# A nanobody interface on human Elongator complex protein 6

A surface rich in charged and polar side chains is already well served by water. A binder must replace the hydrogen bonds it displaces, accommodate charges of both signs and cover what nonpolar surface is available. The site considered here, a patch of helix, strand and loop on human Elongator complex protein 6 (ELP6), posed this problem to a nanobody.

Target sequence: MFVELNNLLNTTPDRAEQGKLTLLCDAKTDGSFLVHHFLSFYLKANCKVCFVALIQSFSHYSIVGQKLGVSLTMARERGQLVFLEGLKSAVDVVFQAQKEPHPLQFLREANAGNLKPLFEFVREALKPVDSGEARWTYPVLLVDDLSVLLSLGMGAVAVLDFIHYCRATVCWELKGNMVVLVHDSGDAEDEENDILLNGLSHQSHLILRAEGLATGFCRDVHGQLRILWRRPSQPAVHRDQSFTYQYKIQDKSVSFFAKGMSPAVL

Starting nanobody: QVQLVESGGGLVQAGGSLRLSCAASGFTFSRYVMAWFRRAPGKEREFVAAISRSGGYTFYTDSVEGRFTISRDHAKNTVSLQMNSLRPEDTAVYYCAADRSGFYMTSPSEYDYWGQGTRVTVSA

In each round, a script made one or more substitutions in the template, meaning the best design up to that point. All structures and effects on binding were inferred by computation, and none was observed experimentally. Residues are numbered sequentially along each chain, without an antibody numbering scheme.

## The binding loops and their supports

The first round made F103Y, adding a hydroxyl to an aromatic ring in CDR3, the nanobody's third binding loop. The starting design could not be placed reliably on ELP6, so Phe103 had no assignable partners. The variant ranked just as poorly and was dropped, its position equally uncertain.

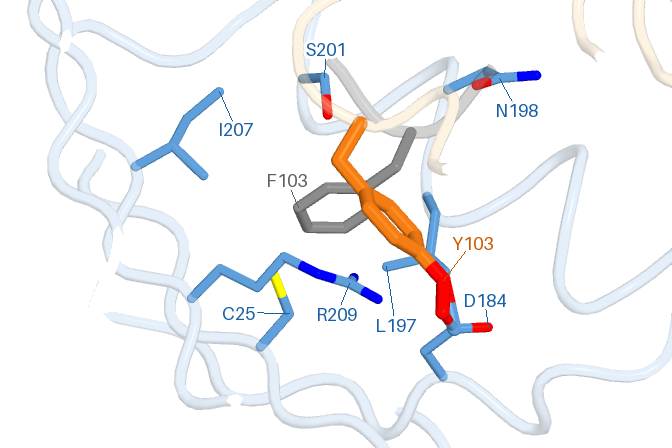
F103Y is shown with ELP6 Cys25, Ile207 and Arg209, with the old side chain gray, the new one orange and target residues blue. Only one of the repeated predictions is pictured each time, with dashes for its possible hydrogen bonds; the text follows the consensus of the predictions, so the two can differ.

Round two tried S30R in CDR1, replacing a small serine of unknown contacts with a long cationic side chain. The ranking did not move, and the template stayed. The added charge had not produced a credible binding mode.

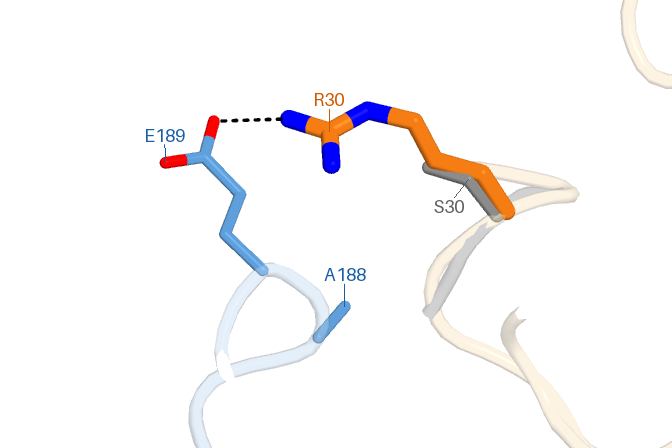
S30R is shown with ELP6 Ala188 and Glu189, the old binder laid onto the new pose.

Round three combined S30R and F103Y with R31N, which exchanged a CDR1 arginine for a neutral amide. None of the old residues had established partners. This design ranked no better than the start and was set aside, again without a dependable interface to interpret.

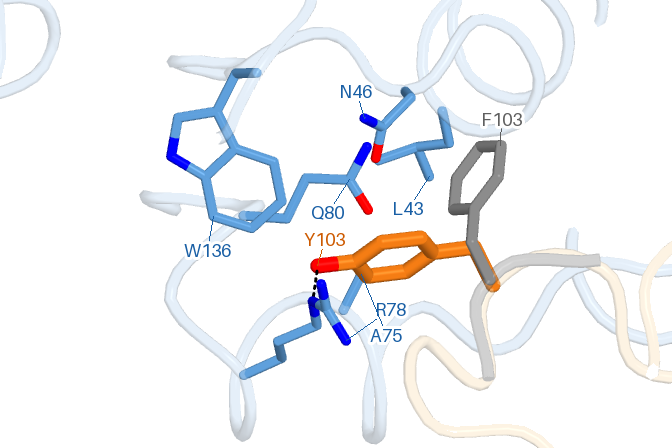
F103Y is shown with ELP6 Leu43, Arg78 and Trp136, the old binder superimposed on the new pose.

In round four, S54R put an arginine in CDR2, where the surroundings of Ser54 were likewise undefined. The result ranked as low as the template and was not kept. Its placement on the target remained unresolved.

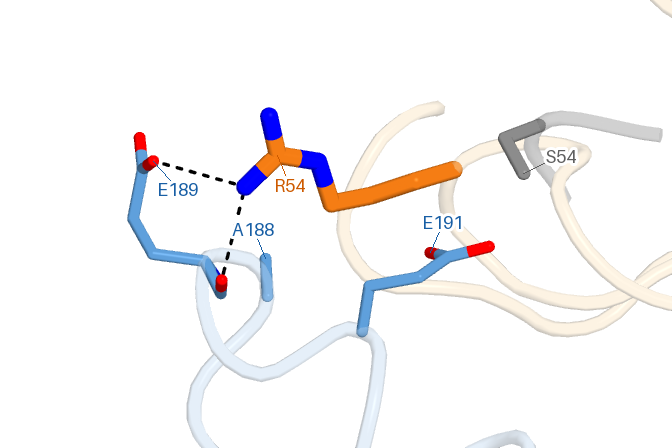
S54R is shown with ELP6 Ala188, Glu189 and Glu191.

Round five paired F103Y with A50V at the base of CDR2, neither old residue having known contacts. The pair ranked far better and became the template. In the now defined complex, the binder's Tyr103 lay against ELP6 Cys25, Ser201, Ile207, Arg209 and Leu228, a mixed surface plausibly suited to a ring with a polar tip. Val50 made no lasting contact with the target, yet it was the only difference from round one. It may have acted indirectly by supporting the loops. Because A50V was never tried alone, the contribution of the tyrosine hydroxyl remained unknown.

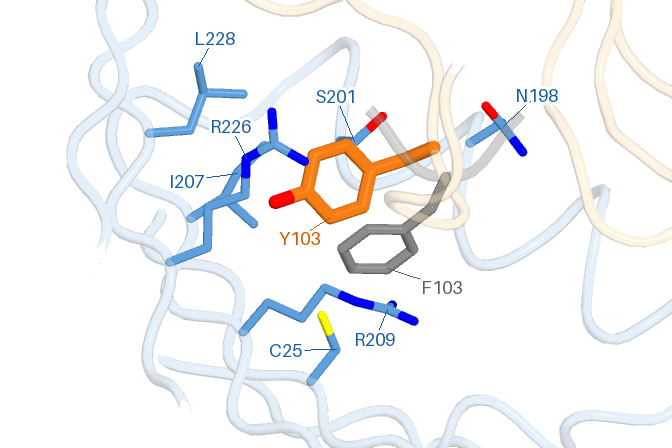
F103Y is shown among ELP6 Cys25, Ser201, Ile207, Arg209 and Leu228.

## The target's Ala188 loop and His202

Round six made S30R and F59H. The binder's Ser30 had grazed ELP6 Ala188, while Phe59 in CDR2 had rested on ELP6 His202. Together the substitutions were predicted to be harmless, with no clear benefit, and the template stood. Arg30 formed a salt bridge with the target's Glu189, but His59 only brushed His202. A gain in charge pairing may have offset a loss of ring packing, or both may have mattered little.

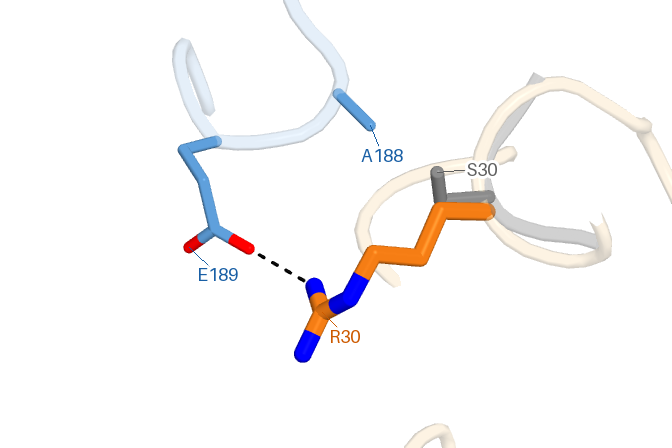
S30R is shown beside ELP6 Ala188 and Glu189.

Round seven applied S30R alone to the same serine at the edge of ELP6 Ala188. It ranked slightly worse and was discarded. This time the arginine skimmed Ala188 without forming a salt bridge, and the binder's Ser107 lost its packing against ELP6 Asp240. An exposed, flexible arginine apparently could not be relied on to pair with the nearby acid.

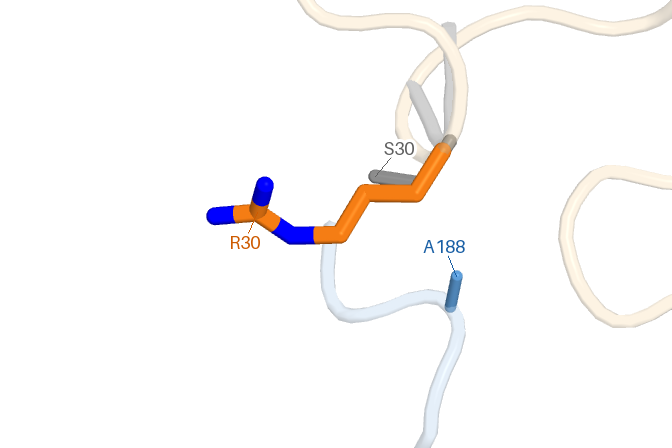
S30R is shown next to ELP6 Ala188.

The substitution in round eight, F59Y, added a hydroxyl to the ring that lay on ELP6 His202. The ranking was essentially unchanged, so phenylalanine stayed. Tyr59 preserved the packing, suggesting that either ring suited the histidine. Elsewhere, the binder's Tyr103 lost its packing on ELP6 Leu228, and ELP6 Asp240 lost a backbone hydrogen bond from Thr106 and packing from Ser107. Why these losses cost so little was unclear.

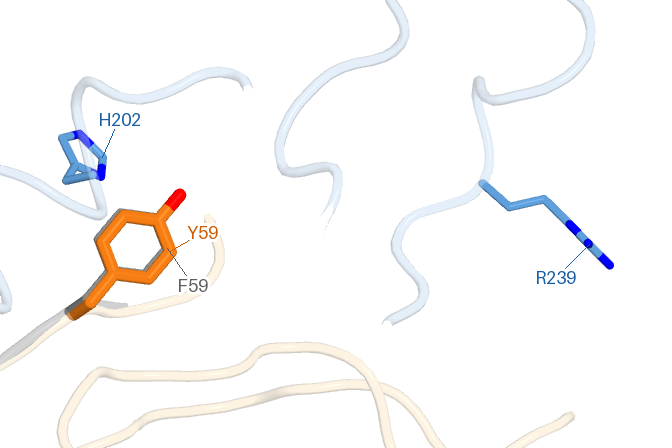
F59Y is shown with ELP6 His202 and Arg239.

## Charged residues around the loops

Round nine combined S30R and F59H with R100T and S109D in CDR3. In the template, Ser30 lightly touched ELP6 Ala188, Phe59 lay on His202, Arg100 sat near the like-charged Lys28, and Ser109 had no persistent partner. The combination ranked slightly better, and all four substitutions were carried forward.

Arg30 now packed against the target's Ala188 and paired with Glu189. The other new residues made only glancing contacts with ELP6: His59 with His202, Thr100 with Arg209, and Asp109 with Pro263 and Val265. The binder's Tyr103 also gained packing on ELP6 Asn198. Comparison with round six pointed to the CDR3 pair, perhaps through relief of repulsion from Lys28, although R100T and S109D were not separated.

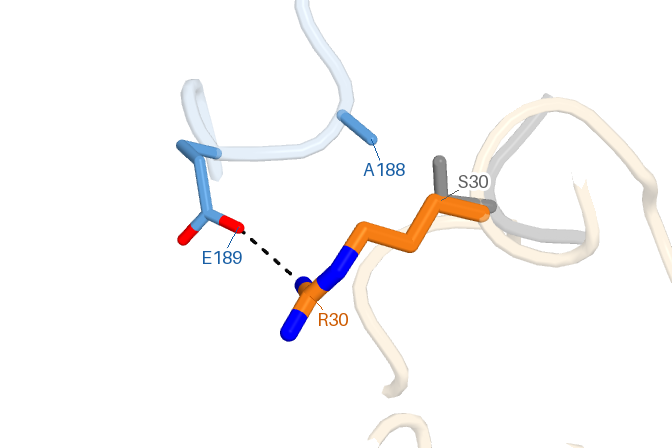
S30R is shown with Ala188 and Glu189 of the target.

Round ten introduced R30H, S54W, T100Y and G102R. Arg30 had engaged ELP6 Ala188 and Glu189, and Ser54 had fitted against Glu191 and Asp194, hydrogen bonding to the latter through backbone and side chain. Thr100 had just reached the target's Arg209, while Gly102 had skirted Asp184, Asp194, Leu197, Asn198 and Arg209. The set was predicted to be severely harmful and was rejected. No trustworthy complex remained. Crowding at the closely surrounded serine or glycine seemed a likely cause, but no single substitution could be blamed.

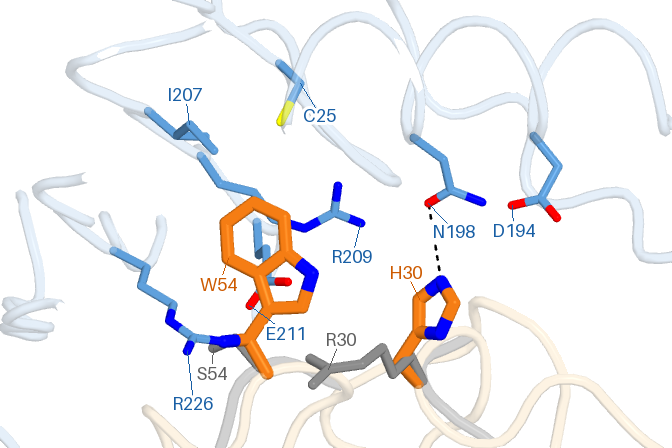
S54W and R30H are shown with ELP6 Asp194, Asn198, Arg209 and Glu211, the old binder overlaid on the new pose.

Round eleven made R31T and E110D together with the reversions V50A and H59F. Arg31 had been close to the positive charge of ELP6 Lys28, and Glu110 in CDR3 had hydrogen bonded to Ser242. Val50 had no regular target partner, and His59 scarcely met His202. The design ranked better and replaced the template.

Phe59 restored packing on ELP6 His202, Asp110 kept the bond to Ser242, and neither Thr31 nor Ala50 held a contact. The binder's Thr106 gained a hydrogen bond to the backbone of ELP6 Asp240, while Tyr103 gave up its packing on Asn198. Reduced repulsion and recovered ring packing were plausible explanations, though neither was isolated. Valine at position 50, important in round five, was dispensable in this background.

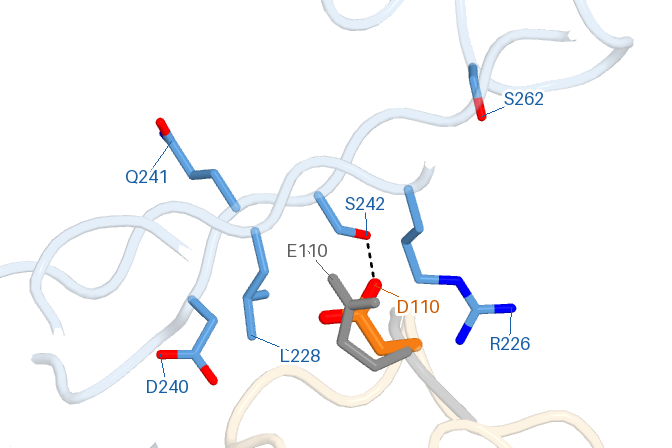
E110D is shown with ELP6 Arg226, Asp240 and Ser242.

## CDR3 and the target's strands

In round twelve, T100M lengthened a side chain that had made only marginal contact with ELP6 Arg209. The substitution was predicted to be harmless but offered no clear advantage and was not retained. Methionine touched Arg209 just as lightly. The binder's Arg53 gained a backbone hydrogen bond to ELP6 Asp194, and its Thr61 and Asp62 engaged ELP6 Ala236, while Arg30 lost its packing on Ala188. Position 100 seemed to offer little extra surface for a longer side chain to cover.

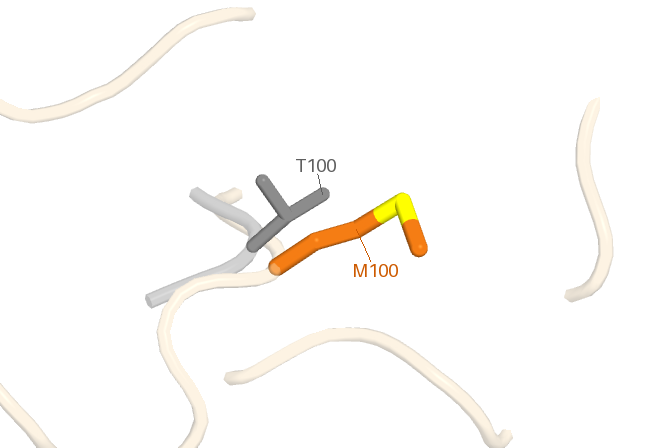
T100M is shown with no target residue near enough to be drawn.

Round thirteen brought together T31R, the framework substitution T61E, and D110E. Neither threonine had consistently touched the target, whereas Asp110 had hydrogen bonded to ELP6 Ser242. The variant ranked about level with the template, which was kept. Glu110 maintained that bond and added packing on the serine, while Arg31 and Glu61 found no stable partners. Either acid therefore appeared acceptable at position 110, and the tolerated return of arginine cautioned against crediting R31T alone for round eleven.

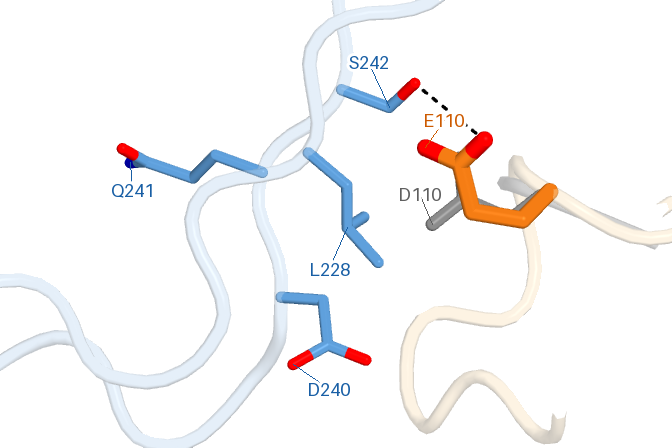
D110E is shown with ELP6 Leu228, Asp240, Gln241 and Ser242.

Round fourteen made S101Y at a CDR3 serine whose backbone had hydrogen bonded to ELP6 Arg209. It ranked far worse and was abandoned. The nanobody could no longer be placed with confidence. Tyrosine has the same backbone groups as serine, so its bulk probably kept the loop from adopting the shape or close approach that the bond required.

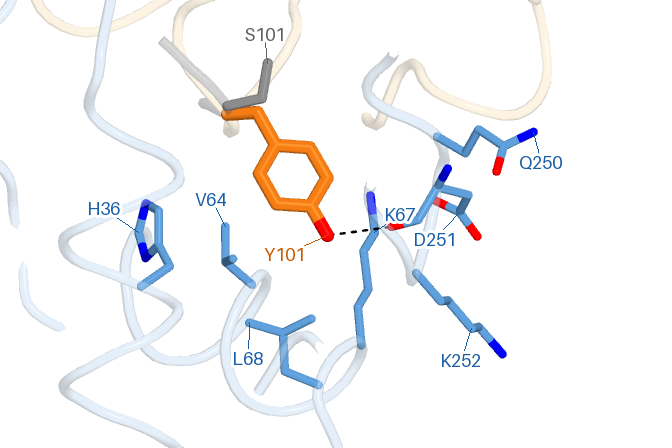
S101Y is shown with ELP6 His36, Lys67 and Asp251, the old binder laid onto the new pose.

## The interface as a whole

The best design was the template from round eleven: QVQLVESGGGLVQAGGSLRLSCAASGFTFRTYVMAWFRRAPGKEREFVAAISRSGGYTFYTDSVEGRFTISRDHAKNTVSLQMNSLRPEDTAVYYCAADTSGYYMTSPDDYDYWGQGTRVTVSA

It carried S30R, R31T, R100T, F103Y, S109D and E110D. It ranked far better than the start, although its predicted interface was only moderately confident.

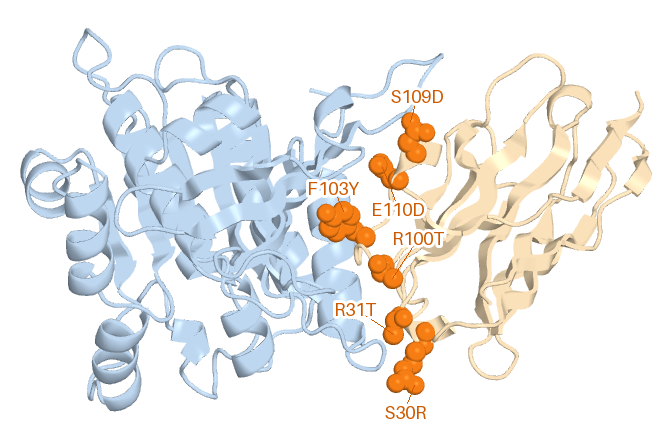
The whole final complex is shown with ELP6 pale blue, the nanobody pale orange and the side chains that differ from the start as orange spheres.

The predictions favored a closely fitted CDR3 in which small residues preceded aromatic ones. The backbones of Ser101 and Gly102 bonded to ELP6 Arg209 and Asn198, respectively. Tyr103 covered the target's Leu197, Ser201, Ile207, Arg209 and Leu228, and Tyr104 packed against and hydrogen bonded to His202 and Arg230. Polar side chains flanked this center, with Asp99 pairing with ELP6 Arg226, Thr106 bonding to Asp240, and either acid at position 110 reaching Ser242.

In CDR2, the modelled interface placed the small hydroxyl side chains of Ser52 and Ser54 and the charge of Arg53 at ELP6 Asp194. Tyr57 and a phenylalanine or tyrosine at position 59 met the target's His202. At the margins, framework Glu44 paired with ELP6 Arg239, and Arg30 rested on Ala188 without a dependable salt bridge. Many of these positions were never varied, so their preferences were inferred from contacts alone.

Overall, the predictions favored aromatic rings at binder positions 57, 59, 103 and 104, with compact hydrogen-bonding residues around them and, more tentatively, a neutral side chain at position 100. They argued against bulk at position 101 and, on the evidence of one combined variant, possibly at positions 54 and 102.